Scientist: What is the starting design, and how does it sit on its target, fungal nuclear transport factor 2?

Target: MSDFQAIAVEFVKHYYNTFDTDRASLVGLYRDNSMLTFQGSQHLGAASIAEKLVSLPFQKVQHHYNPPDAQPTANGIIVLVTGQLAVDGDADRPLGFSQAFHLVQDPAGQWFVYNDIFNLVVV

Starting nanobody: QVQLVETGGGLVQAGGSLRLSCVASGGAVSSYSMGWFRQAPGKERDFVAGILSGSDTTYYQDSVKGRFTISRDNAKNTVYLQMNSLKPEDTAVYYCKALRFTSDGGLRLLDVWGRGTLVTVSS

The predicted pose of the binder on its target:
């Protein structure tokens, strides 16, 4: 039995709430073998990923995402998110985005983000 | 931590209807993706119906689609399962579940289960 859609919904809610409130703490969601591709640039490992996310030129960010789509994979759940984000309170120029996550469990059953692909989208 | 108590189980004849209630305390049902599961004698616990946090999108196991309806009443902090056109194969202990991720000690999936309520459908 797999409740992959509910897992994806709860993950996305948690991920963006953490991102929008304290994105430095996202380091705990990634591992040494995790990879982020951000606008085509690849970052390997939790430390490198967290450094990239913290370096983004946002003081305040809010993600306004659509309900995610999800599918089970052989070893986890793939999640696709689309939506818009507002940077530094500029609601007049929201940025479109898409983001794909591959969530997997380690041997202890703890979830982590194995793959993360983020792109801003022209709309 | 949220606690869940199921009520409304009982004996009903095939073709009949029954409504299960899952009352939450220690947390708001609106903050969780909620679900109903069932366990027939000698079987694994199996998914029945779910309602997602945020969107309130509902989804169902194929065998109950069109017969069962999950709903949420935030004012009463309760999740319901309306079961219509009951069949003997619906006989099981029904469990309510609340699901969310938390960052407490990493990305942790929090499953909270109720104690269950027995539904017996006689032919």
């Amino acid at each position: 039995m797999s409740d992959f859609q509910a897992i994806a919904v709860e993950f996305v809610k948690h991920y963006y709430n953490t991102f929008d409130t304290d994105r430095a703490s996202l380091v705990g969601l990634y591992r040494d073998n995790s990879m982020l591709t951000f606008q085509g640039s690849q970052h390997l490992g939790a430390a490198s990923i967290a450094e990239k996310l913290v370096s983004l030129p946002f003081q305040k960010v809010q993600h306004h995402y659509n309900p995610p789509d999800a599918q089970p994979t052989a070893n986890g759940i793939i999640v696709l998110v689309t939506g818009q984000l507002a940077v530094d309170g500029d609601a007049d120029r929201p940025l479109g985005f898409s983001q794909a996550f591959h969530l997997v469990q380690d041997p202890a059953g703890q979830w982590f983000v194995y793959n993360d692909i983020f792109n801003l989208v022209v709309v | 931590q949220v606690q869940l108590v199921e009520t409304g189980g009982g004996l009903v004849q095939a073709g009949g209807s029954l409504r299960l209630s899952c009352v939450a305390s220690g947390g708001a049902v609106s903050s969780y993706s909620m679900g109903w599961f069932r366990q027939a004698p000698g079987k694994e616990r199996d998914f029945v119906a779910g309602i997602l946090s945020g969107s309130d999108t509902t989804y169902y196991q194929d065998s109950v689609k069109g017969r069962f309806t999950i709903s949420r009443d935030n004012a009463k902090n309760t999740v319901y399962l309306q079961m219509n056109s009951l069949k003997p194969e619906d006989t099981a202990v029904y469990y309510c579940k609340a699901l969310r991720f938390t960052s407490d000690g990493g990305l942790r999936l929090l499953d909270v289960w109720g104690r269950g309520t027995l539904v017996t459908v006689s032919s």

Colleague: All structures and binding outcomes here are computed, not measured. Numbering runs sequentially along each chain, without an antibody scheme.

The nanobody sits mainly against the target helix spanning Q5 to H14. In CDR3, L99, F101, L107 and L109 cover a largely hydrophobic patch including target I7, F11, L29 and W111. In CDR1 and CDR2, S31, S33 and S53 supply hydrogen bonds to target E10 and K13, while L52 rests on target Q5, A6 and V9. Binder K97 forms a salt bridge with target D3.

Scientist: What happens with G105L and G106E in CDR3?

Colleague: The design ranks worse. Binder G105 has no stable contact, and G106 only grazes target G28 and Q110. The variant cannot be placed reliably, but the loop may need glycine's small size or flexibility.

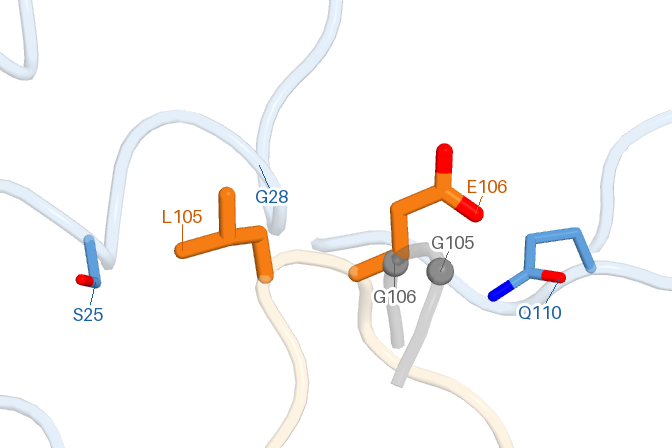
G105L and G106E are shown near target S25, G28 and Q110, with old side chains gray, new ones orange and target residues blue. These views use one predicted model apiece and draw its polar contacts as dashes; the text counts only contacts that most of the models share.

Scientist: And F101R with L107S?

Colleague: Predicted binding is reduced. In the parent sequence, F101 lies against target I7, E10, F11, H14 and W111, and L107 against F11, H14, L29 and W111. No dependable pose emerges. Charged and polar side chains probably suit this greasy patch poorly, though their effects cannot be separated.

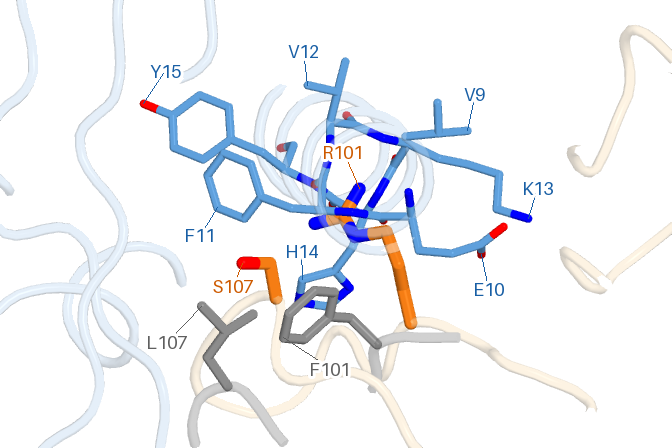
F101R and L107S are overlaid on the earlier pose, near target E10, F11 and H14.

Scientist: What about R100I?

Colleague: Predicted binding is essentially unchanged, and the starting design remains the parent sequence. Binder R100 only brushes target E10, so there may be little to lose, although the isoleucine's placement is uncertain.

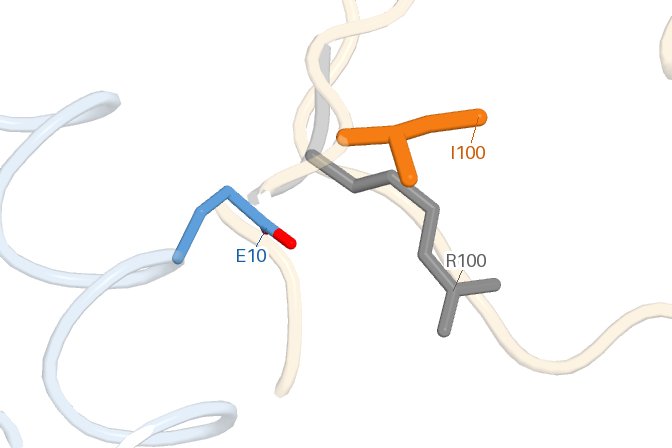
R100I is shown beside target E10.

Scientist: How do S33T and L107T fare together?

Colleague: They are expected to hurt. Binder S33 sits against target A6 and hydrogen-bonds to E10 through both backbone and side chain. Threonine might crowd that spot, or cover the hydrophobic patch less well than L107. Without a trustworthy pose, both remain guesses.

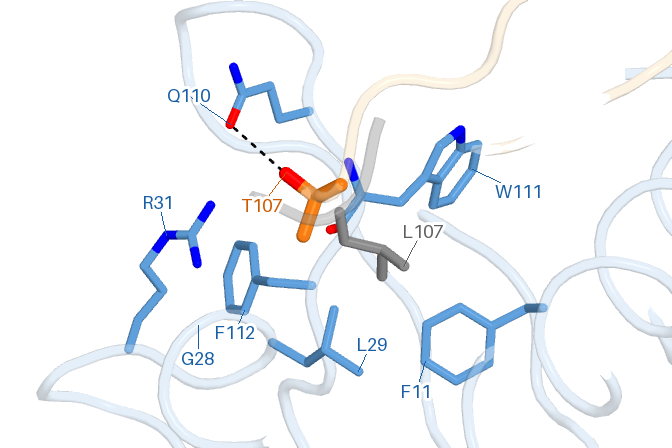
L107T is shown among target F11, L29, W111 and F112.

Scientist: What does T102L do in CDR3?

Colleague: Predicted affinity increases greatly, and this design becomes the parent sequence. Either side chain only skims target H14. Elsewhere, binder F37 gains contact with target D3, while S31 loses its backbone hydrogen bond to target K13. These contacts hardly explain the gain; leucine may favor a useful loop shape.

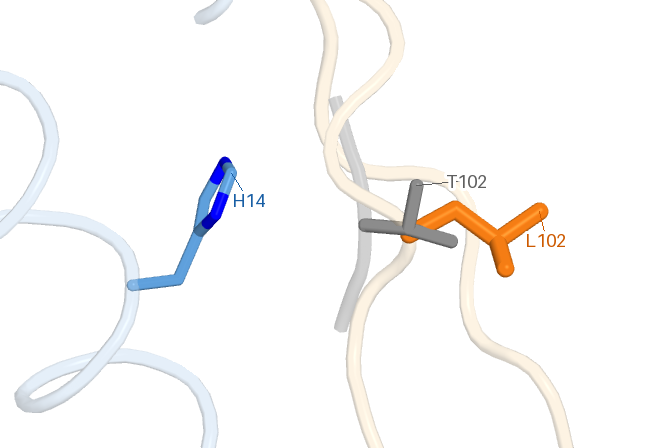
T102L is shown beside target H14.

Scientist: With L102 in place, what about L99F?

Colleague: It ranks far worse. Binder L99 fits against target A6 and I7, and the variant has no reliable placement. A rigid aromatic ring may be too bulky so close to the helix.

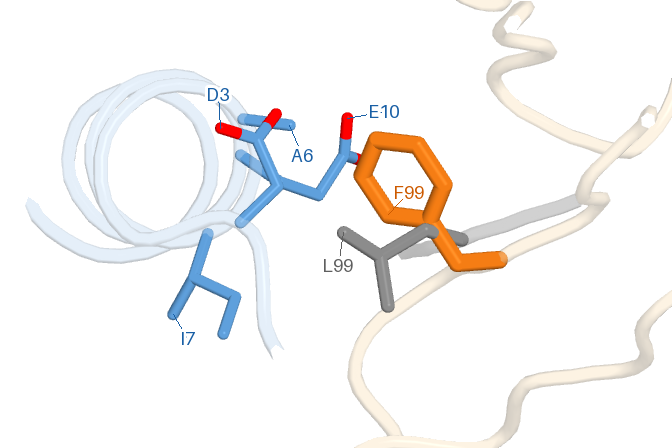
L99F is shown with target D3, A6, I7 and E10.

Scientist: And L52W combined with R100N?

Colleague: By the model, that design is much less likely to bind. In this parent sequence, L52 contacts target V9, and R100 grazes target E10. Tryptophan could crowd the helix, but the pose is uncertain and either replacement could be responsible.

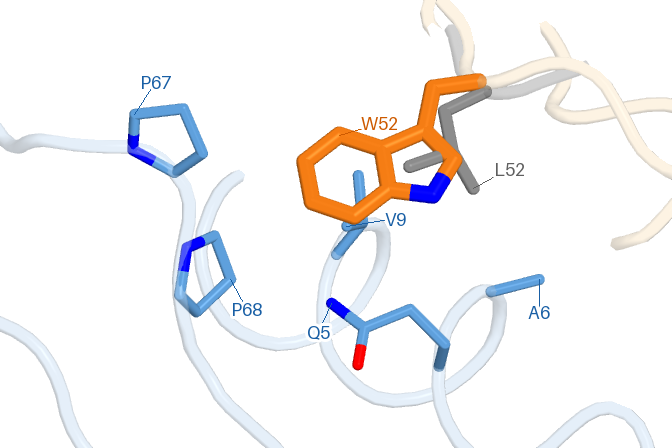
L52W is overlaid on the earlier pose, near target Q5, A6, V9 and P67.

Scientist: Suppose R100N comes with S103A instead?

Colleague: Predicted binding is sharply reduced. The nanobody adopts a different pose, in which N100 touches and hydrogen-bonds to target Q110. Binder S103 has a glancing contact with target H14, whereas A103 has no consistent partner. A new hydrogen bond need not help when the whole arrangement shifts.

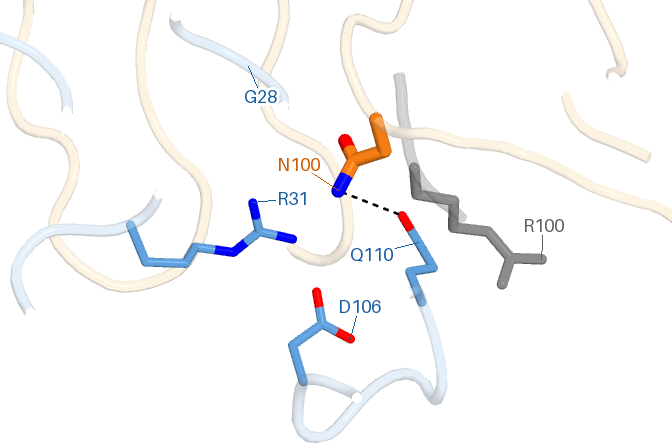
R100N is shown near target G28, R31 and Q110, with the old binder overlaid on the new pose.

Scientist: What comes of L99N and L107I?

Colleague: The pair ranks far worse, with no convincing pose. In the parent sequence, L107 nestles among target F11, L29, W111 and F112. Isoleucine is also hydrophobic, but branches nearer the backbone and may fit differently. Asparagine at binder position 99 could also be unwelcome beside target A6 and I7.

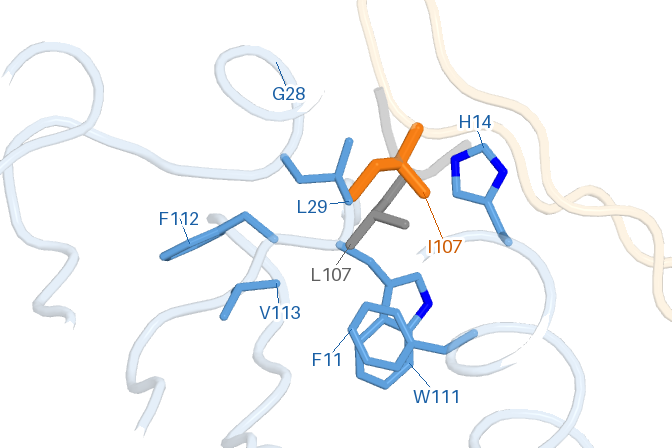
L107I is overlaid on the earlier pose, among target F11, L29, W111 and F112.

Scientist: How about A28T with L102T?

Colleague: Predicted affinity decreases steeply. Position 28 in CDR1 has no lasting target contact either way, and position 102 still grazes target H14, but binder L107 loses contact with target F112. Because L102T undoes an earlier gain, it is the likelier cause, perhaps through the seating of CDR3.

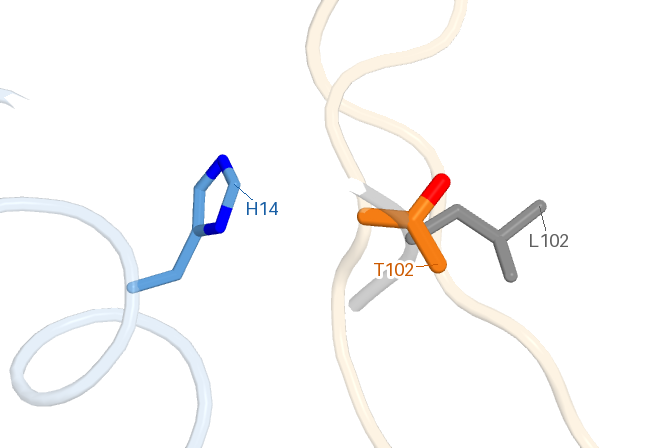
L102T is shown beside target H14.

Scientist: What does S53K do in CDR2?

Colleague: It is expected to hurt badly. Binder S53 hydrogen-bonds to target K13. The variant's pose is unresolved, but a long, positive side chain would plausibly lose that bond and repel the target lysine.

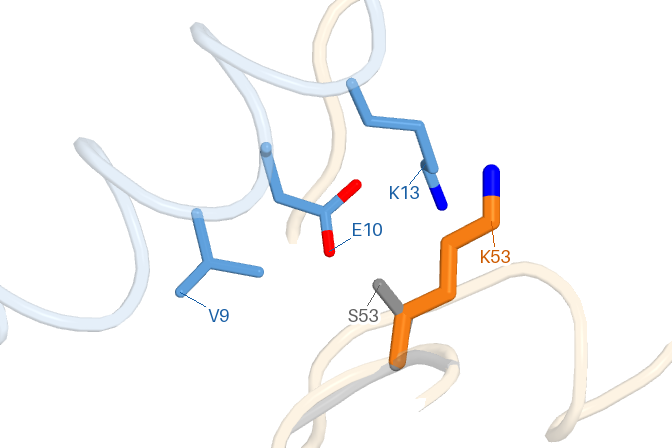
S53K is overlaid on the earlier pose, near target V9, E10 and K13.

Scientist: And L107P?

Colleague: That design ranks far worse, so the T102L design stays the parent sequence. No clear placement is found. Proline probably cannot match leucine's reach toward target F11, L29, W111 and F112, and its ring may distort the loop.

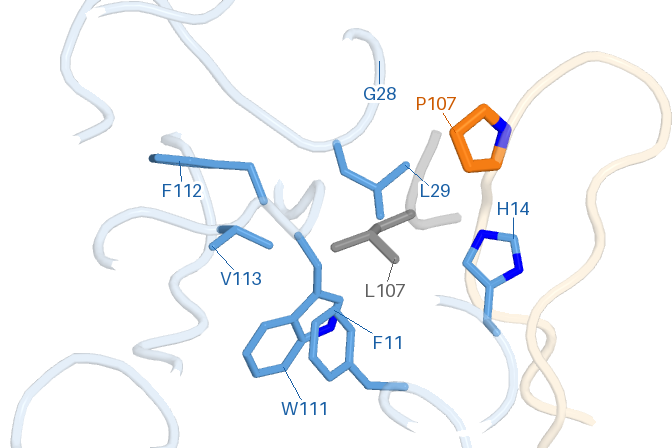
L107P is overlaid on the earlier pose, among target F11, L29, W111 and F112.

Scientist: How about A28T with L99S?

Colleague: Predicted binding is improved, and both replacements enter the parent sequence. T28 still has no stable target contact. S99 gives up leucine's packing against target A6 and I7 and just brushes E10. Meanwhile, binder S31 regains its backbone hydrogen bond to target K13, S33 gains contact with A6, and L52 with Q5, while binder F37 leaves target D3. A smaller residue at 99 may let CDR1 and CDR2 settle onto the helix, but neither replacement is tested alone.

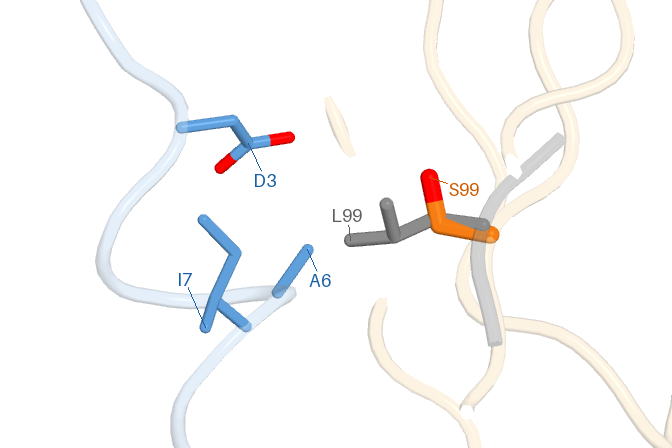
L99S is shown with target D3, A6 and I7.

Scientist: From there, what does S33T do by itself?

Colleague: Predicted affinity decreases markedly. T33 keeps serine's packing against target A6 and E10 and both hydrogen bonds to E10. However, binder L52 loses target Q5 and A6, while L107 picks up target H14. The added methyl group may nudge CDR2 away from the helix.

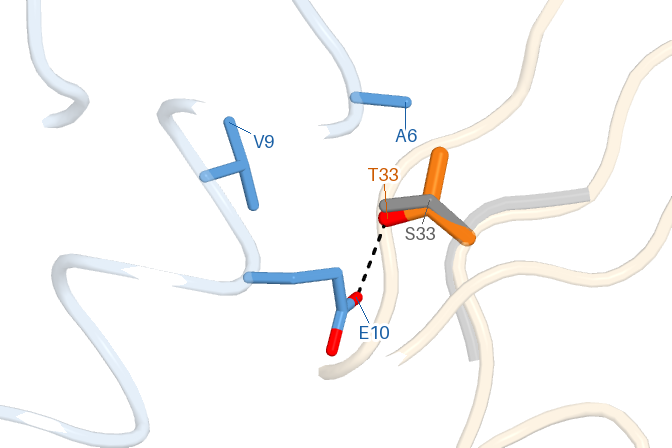
S33T is shown with target A6, V9 and E10.

Scientist: And L109V?

Colleague: The model makes this design far less likely to bind. Binder L109 leans on target I7, and the shorter valine may not reach it, though there is no reliable pose to confirm that.

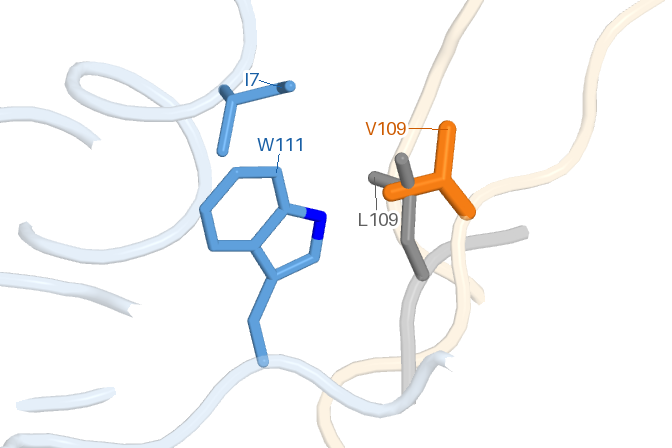
L109V is shown near target I7 and W111.

Scientist: Which design is best overall?

Colleague: The one carrying A28T, L99S and T102L. It ranks far better than the start, with moderate confidence in its predicted interface.

Its sequence: QVQLVETGGGLVQAGGSLRLSCVASGGTVSSYSMGWFRQAPGKERDFVAGILSGSDTTYYQDSVKGRFTISRDNAKNTVYLQMNSLKPEDTAVYYCKASRFLSDGGLRLLDVWGRGTLVTVSS

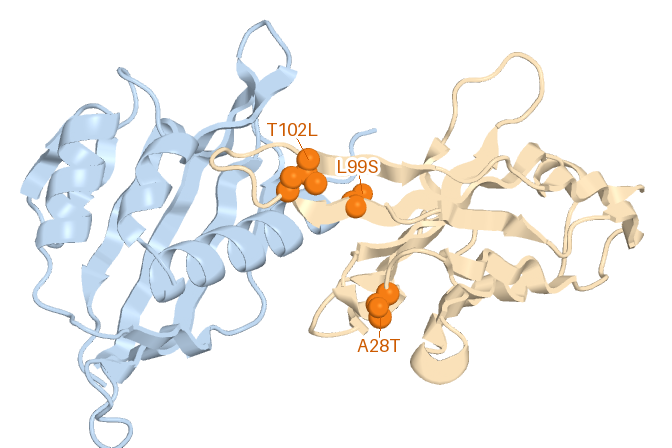
The whole final complex has the target pale blue, the binder pale orange and the side chains from A28T, L99S and T102L as orange spheres.

Scientist: So what does this target want from a binder?

Colleague: The predictions favor a hydrophobic CDR3 face, with aromatic F101 over target I7, F11, H14 and W111, L107 against F11, L29, W111 and F112, and L109 on I7. Alongside it, they favor small hydrogen-bonding serines at binder positions 33 and 53 facing target E10 and K13, with L52 against Q5, A6 and V9. Leucine is preferred to threonine at binder position 102 despite little direct contact, and serine is favored at 99, at least together with T28.

They argue against phenylalanine at 99, lysine at 53, proline at 107, and even the conservative S33T and L109V. Polar replacements at 101 and 107, and loss of the glycines at 105 and 106, also look unfavorable, although that evidence comes only from paired replacements.